Side-chain changes in a minibinder against a DUF4365 domain-containing protein

The binder covers an exposed β-strand and the largely hydrophobic surfaces on either side of it in the DUF4365 domain-containing protein of Herbidospora solisilvae. The third strand of the 78-residue binder pairs with this target strand through backbone hydrogen bonds, and its second helix lies against the target's C-terminal helix. All structures and binding effects described here are computed rather than measured.

Target sequence: MLKDDGVHWRLSRDHYDALRDPHTYNRKILVVLLVPSRLGEWLEVSDEGMLLRRSAYWTCLEGGASTDTDSKTVVLPRERVFTVGQLLAILQRIGDGGAP

Starting binder sequence: DSKYAPPIRRHVREFNELESEEEEVSVSAEGVTIYVPRAYDGDNLVVVLIIDIDPAKAGRRREILEFVMELVDELKAL

Here is the predicted structure of the unmutated complex.
Amino acid sequence: MLKDDGVHWRLSRDHYDALRDPHTYNRKILVVLLVPSRLGEWLEVSDEGMLLRRSAYWTCLEGGASTDTDSKTVVLPRERVFTVGQLLAILQRIGDGGAP
Amino acid sequence: DSKYAPPIRRHVREFNELESEEEEVSVSAEGVTIYVPRAYDGDNLVVVLIIDIDPAKAGRRREILEFVMELVDELKAL
Repeated sequence: MLKDDGVHWRLSRDHYDALRDPHTYNRKILVVLLVPSRLGEWLEVSDEGMLLRRSAYWTCLEGGASTDTDSKTVVLPRERVFTVGQLLAILQRIGDGGAP
Repeated sequence: DSKYAPPIRRHVREFNELESEEEEVSVSAEGVTIYVPRAYDGDNLVVVLIIDIDPAKAGRRREILEFVMELVDELKAL
């Protein structure tokens, strides 16, 4: 799931097709929130591990290529941490008529 | 107290009651709709949000931030 370039998540085809559609009026983003398992303690000993615990990542898939498969793995880039500042920037870009 | 707290608490309760990955719940405010399908990576719960934003209402920055971030915070507490 988490790799050097970001969070890898397998979307159903239905969700991927909805998120990639560049022709919808409403704008769409994907957010993935990492929640520790009940049995596993998230005892991160690295600075990168501490960054992962209870972190959320985001991306925009609008304009993405179609797929013939039943699912599509997408990447939420490591730098796209879903914070108040990031959401504000997304809203400003959408309000300016741009993409998320 | 936030005006979004009651609808968010209801949404989180409904999310916790889901039994199948084929099911999802949604909540809306301020021109934003958030869909939360139930998902796992192995035994780990993964909370996935599909956030759908009406561009005509994107200028409601304070309201949208309050709504979205309050929901995210509640989901982090799962």

Each round applies a pair of changes to the best design so far and is compared with that design, so an outcome belongs to the pair.

Round 1. For I50Q with I53N, predicted binding is sharply down. In the starting design, binder Ile50 rests on target His15 and Leu19, while binder Ile53 meets target Leu91 and Ile94. The variant cannot be placed reliably on the target, plausibly because polar amides are costly to bury against these mostly nonpolar patches. Neither change is kept.

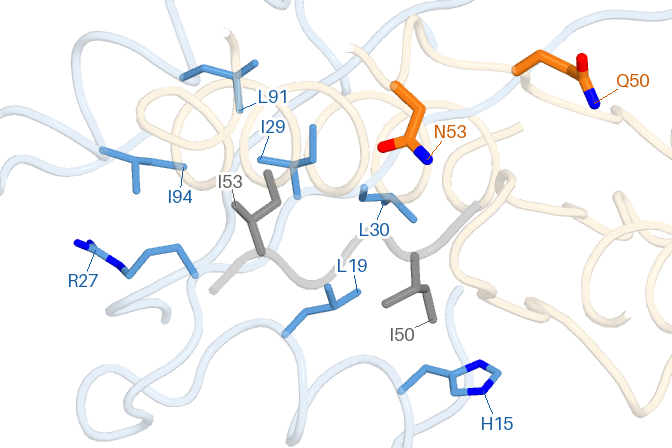
I50Q and I53N laid onto the earlier pose, with old side chains gray, new ones orange, and target residues, including His15, Leu19, Leu91 and Ile94, blue. Throughout, dashed lines are the polar contacts of just the one model drawn; a bond that most other predictions lack is treated as absent in the text.

Round 2. The Y40I and I51E variant, set against the best design so far, is a much weaker predicted binder and is dropped. Binder Tyr40 only grazes target Trp9, whereas binder Ile51, on the pairing strand, lies against target Ile29 and Val31. No dependable pose emerges for the variant. A carboxylate among those aliphatic side chains is the likelier cause, although it is not tested alone.

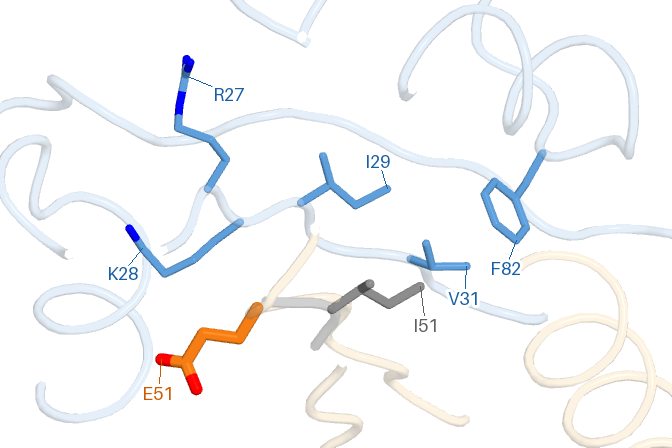
I51E beside target Ile29, Val31 and Phe82.

Round 3. The combination of L45Y and K76W is predicted to roughly preserve affinity. Binder Leu45 scarcely reaches target Val35, while the tyrosine bonds to it backbone to backbone and contacts target Met1 and Arg38. Near the binder helix's end, Trp76 exchanges the lysine's contacts with target Leu33 and Arg54 for Leu34, Pro36 and Ser55. Lost packing at binder Ala39, Asp41 and Val47 may offset the gains, and the pair is not adopted.

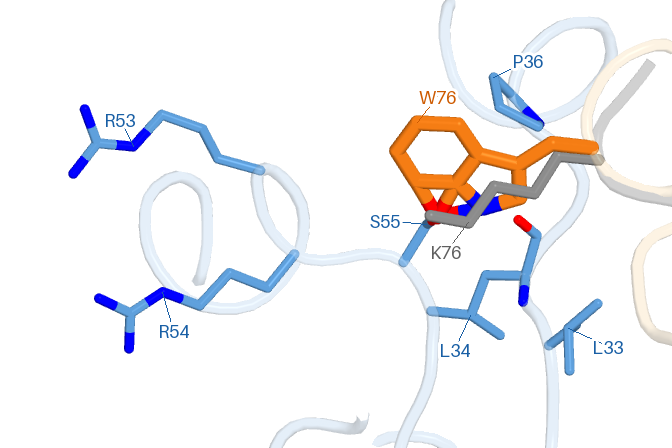
K76W among target Leu33, Leu34, Pro36, Arg54 and Ser55.

Round 4. According to the prediction, V48A and M69V make the binder worse at holding the target. Binder Ala48 still touches target Trp9, but Val69 in the binder helix loses the methionine's contacts with target Val84 and Leu87. Both side chains are shorter, which probably loosens the hydrophobic packing. The starting design stays.

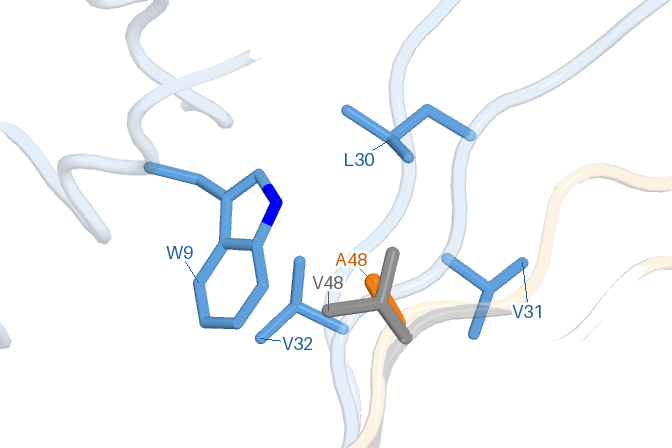
V48A near target Trp9, Leu30 and Val32.

Round 5. The complex carrying V47M and I51Y is expected to bind less tightly than the best design so far, and is set aside. Both strand positions keep their backbone bonds and packing partners, and binder Tyr51 additionally reaches target Phe82. However, binder Val68 and Val72 lose that same phenylalanine, and binder Leu65 loses target Leu87, suggesting that the added bulk displaces the binder helix.

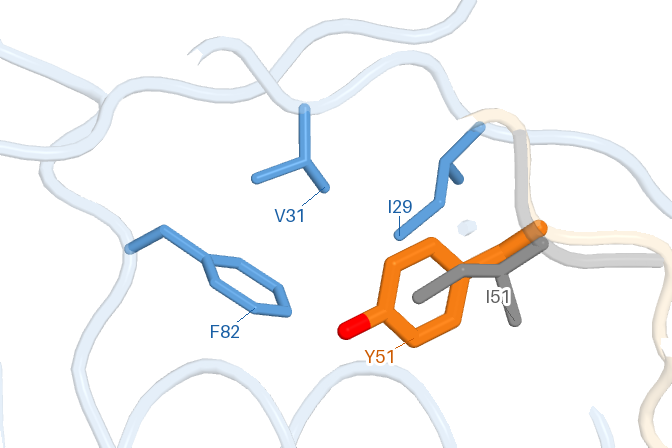
I51Y with target Ile29, Val31 and Phe82.

Round 6. With A58F and L65M, modelled binding appears essentially unaffected. Binder Met65 covers target Val84, Leu87 and Leu88 just as the leucine does. In the binder loop, Phe58 trades the alanine's contact with target Ile94 for Leu91, Gln92 and Gly95, while binder Ile53 and Arg61 lose some packing. Contact seems merely redistributed, and neither change is retained.

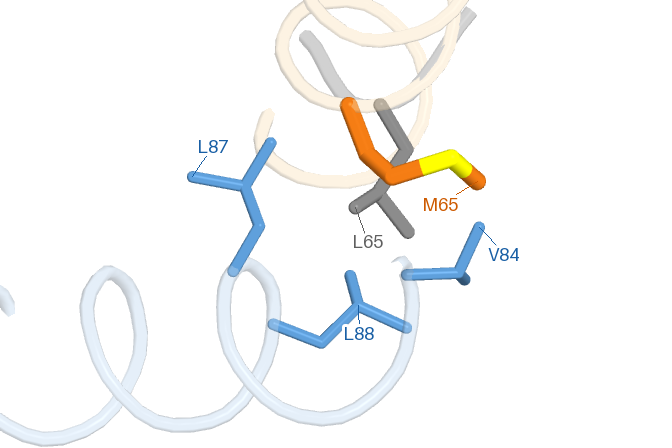
L65M against target Val84, Leu87 and Leu88.

Round 7. The prediction for I51N with L75W is a large fall in binding. The original binder Leu75 just brushes target Leu33 and Val35, and the variant has no trustworthy pose in which to judge the tryptophan. As in round 2, a polar replacement for binder Ile51 probably suits target Ile29 and Val31 poorly. The pair is discarded.

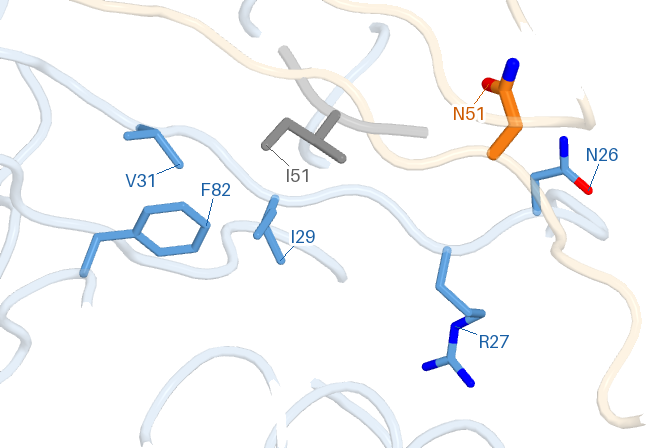
I51N laid onto the earlier pose, near target Ile29, Val31 and Phe82.

Round 8. The D52Q and I53Y variant is computed to be a weaker binder than the best design so far, which stays. Binder Gln52 lies against target Lys28 and lacks the aspartate's hydrogen bond to target Asn26. Binder Tyr53 keeps the isoleucine's contacts and adds target Ile29 and Leu87. The contacts alone do not explain the decline, though the ring may be too large for this site.

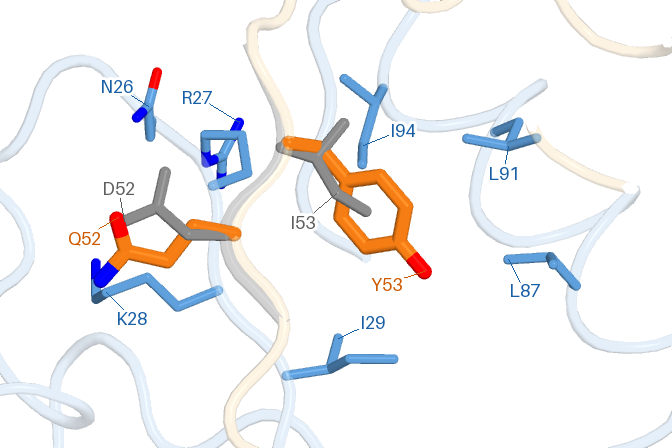
D52Q and I53Y with target Asn26, Lys28, Ile29, Leu87, Leu91 and Ile94.

Round 9. D54E with A58S is classed as roughly affinity-preserving in the prediction. In the binder loop, Glu54 gives up the aspartate's hydrogen bond to target Tyr25 and leans on target Asn26. Binder Ser58 retains the alanine's contact with target Ile94 and bonds to the backbone of target Gly95. The polar gain and loss may cancel, and the changes are not carried forward.

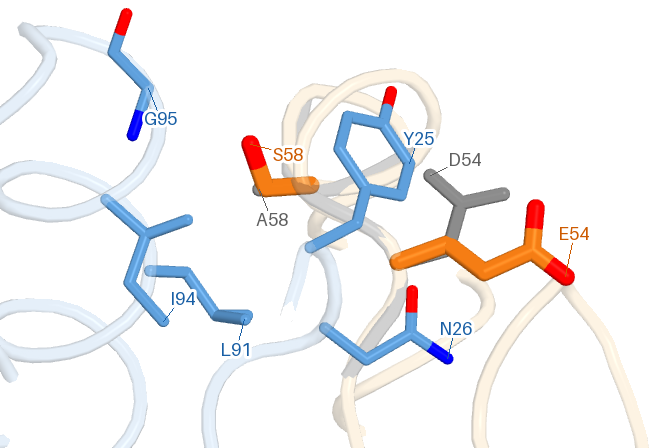
D54E and A58S near target Tyr25, Asn26, Ile94 and Gly95.

Round 10. In the model, I53L and V72I leave the binder about as good at holding the target. Binder Leu53 keeps the backbone bond to target Arg27 and the contact with target Ile94, but no longer meets Leu91. Binder Ile72 touches target Phe82, as the valine does. These similar aliphatic side chains seem tolerated, but are not adopted.

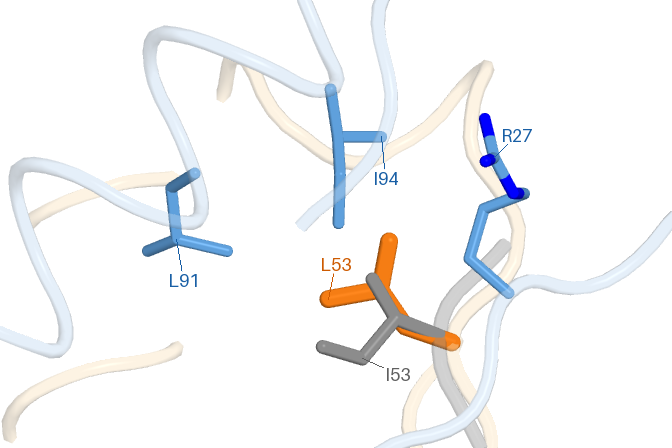
I53L beside target Arg27, Leu91 and Ile94.

Round 11. The D41E and K76L variant is predicted to bind far less tightly than the best design so far. Beforehand, binder Asp41 contacts target Met1, and binder Lys76 contacts target Leu33 and Arg54. Afterwards the binder sits differently, neither new residue holds a stable contact, and binder Asp52 loses its bond to target Asn26. Which change drives the shift is unclear, and both are dropped.

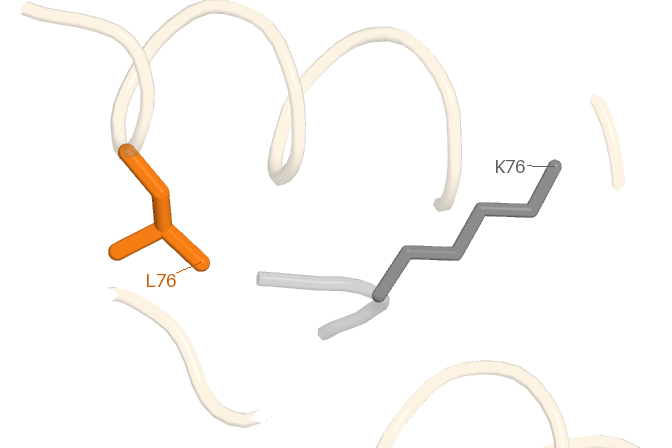
K76L with the old binder laid onto the new pose, where no target residue is near enough to be drawn.

Round 12. In the presence of V46F and D52Q, computed binding appears little changed. Binder Val46 lies on target Met1 and Trp9, and the phenylalanine keeps Trp9 while exchanging Met1 for target Leu2, Val32 and Leu34. Binder Gln52 this time preserves the hydrogen bond to target Asn26 and also meets Lys28. There seems to be room for the ring, but the pair offers no clear gain and is not kept.

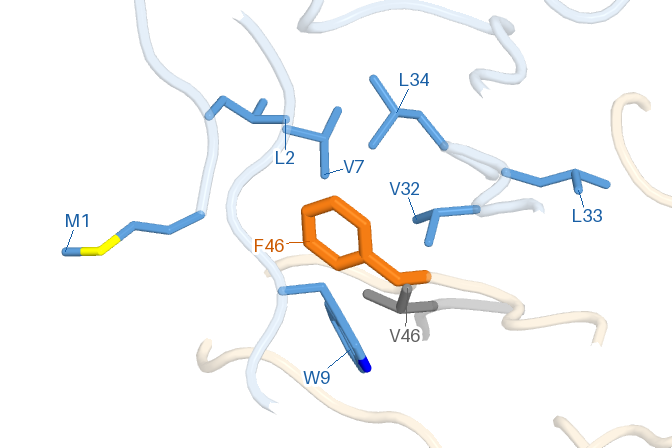
V46F among target Met1, Leu2, Trp9, Val32 and Leu34.

Round 13. For P37R with L65F, predicted binding is up, and this variant becomes the best design so far. Arg37, in the binder's second strand, rests on target His15 as the proline does. Binder Phe65 keeps target Val84 and Leu88 but loses Leu87. Binder Asn44 and Leu45 gain packing against target Pro36 and Val35, respectively, while binder Glu24 loses its bond to target His15. Better seating of the strand may contribute, but these mixed contacts give no clear explanation.

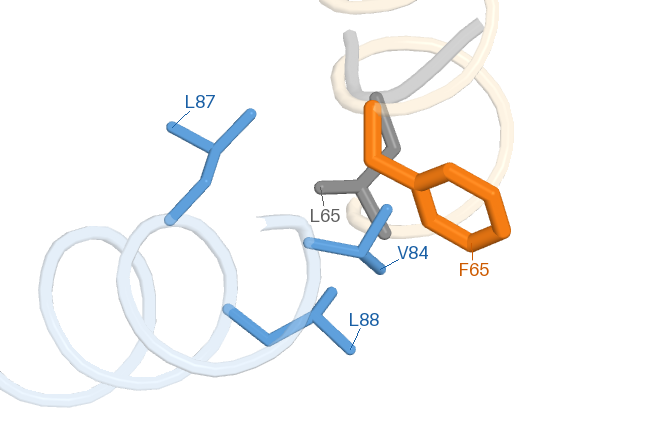
L65F with target Val84, Leu87 and Leu88.

Round 14. The F65I and K76L variant, set against that design, is a stronger predicted binder, and both changes are carried forward with Arg37. Binder Ile65 adds target Leu87 and Leu91 to the phenylalanine's partners. Binder Leu76 keeps the lysine's contact with target Leu33 and its backbone bond to target Arg54, and now also nestles against Arg54 and Ser55. Aliphatic packing toward both ends of the helix plausibly helps. K76L also occurs in round 11, so its effect may depend on, or be outweighed by, the accompanying changes.

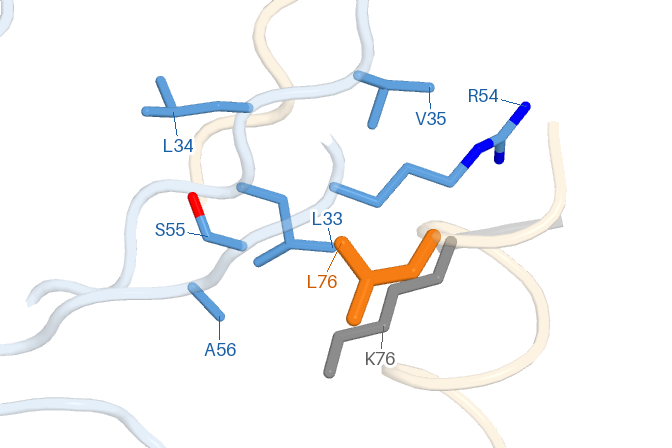
K76L beside target Leu33, Arg54 and Ser55.

Round 15. I51Q with P55Y is predicted to be strongly affinity-lowering and is not retained. Binder Tyr55 lies on target Tyr25, like the proline. Binder Gln51, however, loses the isoleucine's backbone bond to target Ile29 and its packing with target Ile29, Val31 and Phe82. Binder Leu45 also unpairs from target Val35, suggesting that a polar residue at position 51 disturbs the strand well beyond its own site.

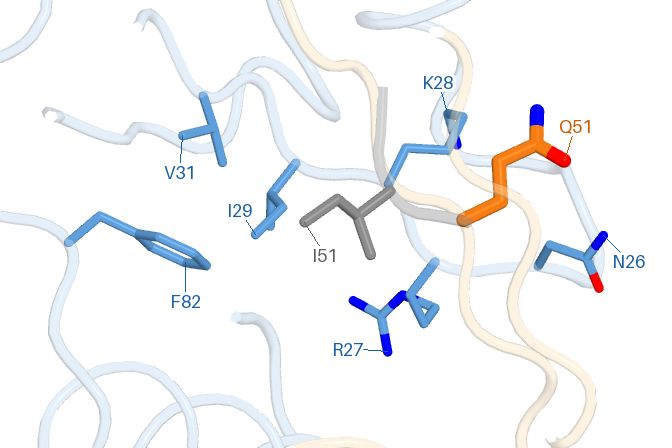
I51Q near target Asn26, Arg27, Lys28, Ile29, Val31 and Phe82.

Round 16. By the prediction, L49M and M69R make the binder neither clearly better nor worse at holding the target. Binder Met49 reproduces the leucine's contacts with target Val31 and Leu33, as a flexible hydrophobe might. Binder Arg69 meets target Val84, perhaps through its aliphatic stem, where the methionine meets target Phe82, Thr83 and Leu87. The round 14 design stays.

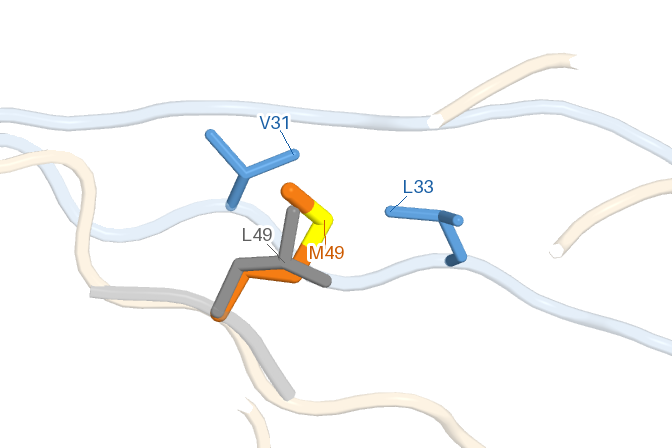
L49M against target Val31 and Leu33.

Round 17. The complex with N44S and L75F is expected to bind about as tightly as the best design so far. Binder Asn44 touches target Pro36 and bonds to the backbone of target Ser37, whereas the shorter serine makes only glancing contact. Binder Phe75 rests on target Leu33, like the leucine. Both positions may be peripheral, and neither change is adopted.

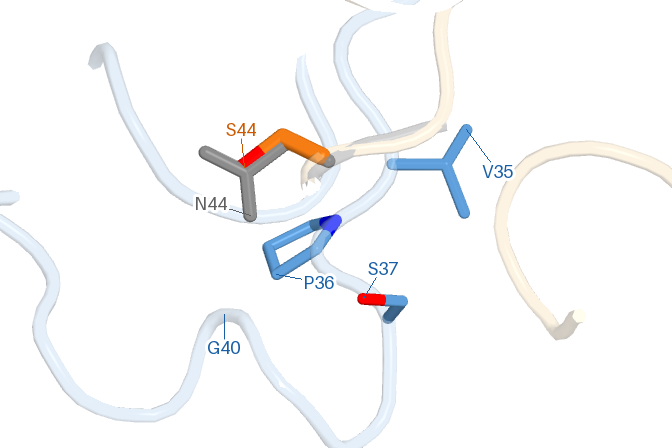
N44S near target Val35, Pro36 and Ser37.

The best design overall comes from round 14 and differs from the start by P37R, L65I and K76L. Its predicted binding is far better than that of the starting design, and its interface is modelled with confidence.

Final binder sequence: DSKYAPPIRRHVREFNELESEEEEVSVSAEGVTIYVRRAYDGDNLVVVLIIDIDPAKAGRRREIIEFVMELVDELLAL

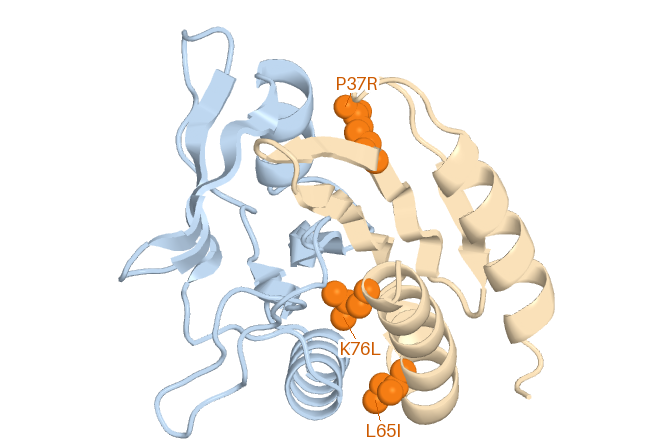
The final complex, with the target pale blue, the binder pale orange, and the side chains changed by P37R, L65I and K76L as orange spheres.

The predictions favor a binder strand whose positions 45, 47, 49, 51 and 53 pair with the target backbone from Val35 to Arg27, with hydrophobic side chains on both faces. On one face, binder positions 46 and 48 cover target Trp9, and position 50 covers target His15 and Leu19. On the other, they favor isoleucine at binder position 51, against target Ile29, Val31 and Phe82, and isoleucine or leucine at 53, against the target helix. The binder helix completes the cover with nonpolar residues at 65, 68, 69 and 72, and the favored combination has Ile65 and Leu76 together with Arg37 on the second strand.

Although no change is tested alone, the predictions argue most consistently against polar or charged residues at binder position 51. They also disfavor variants with amides at 50 and 53, tyrosine at 51 or 53, or shortened side chains at 48 and 69. Aromatic rings at 45, 46, 58 or 76 reach new target residues without a clear predicted gain, so medium-sized aliphatic side chains that keep both strand and helix seated are the better-supported choice.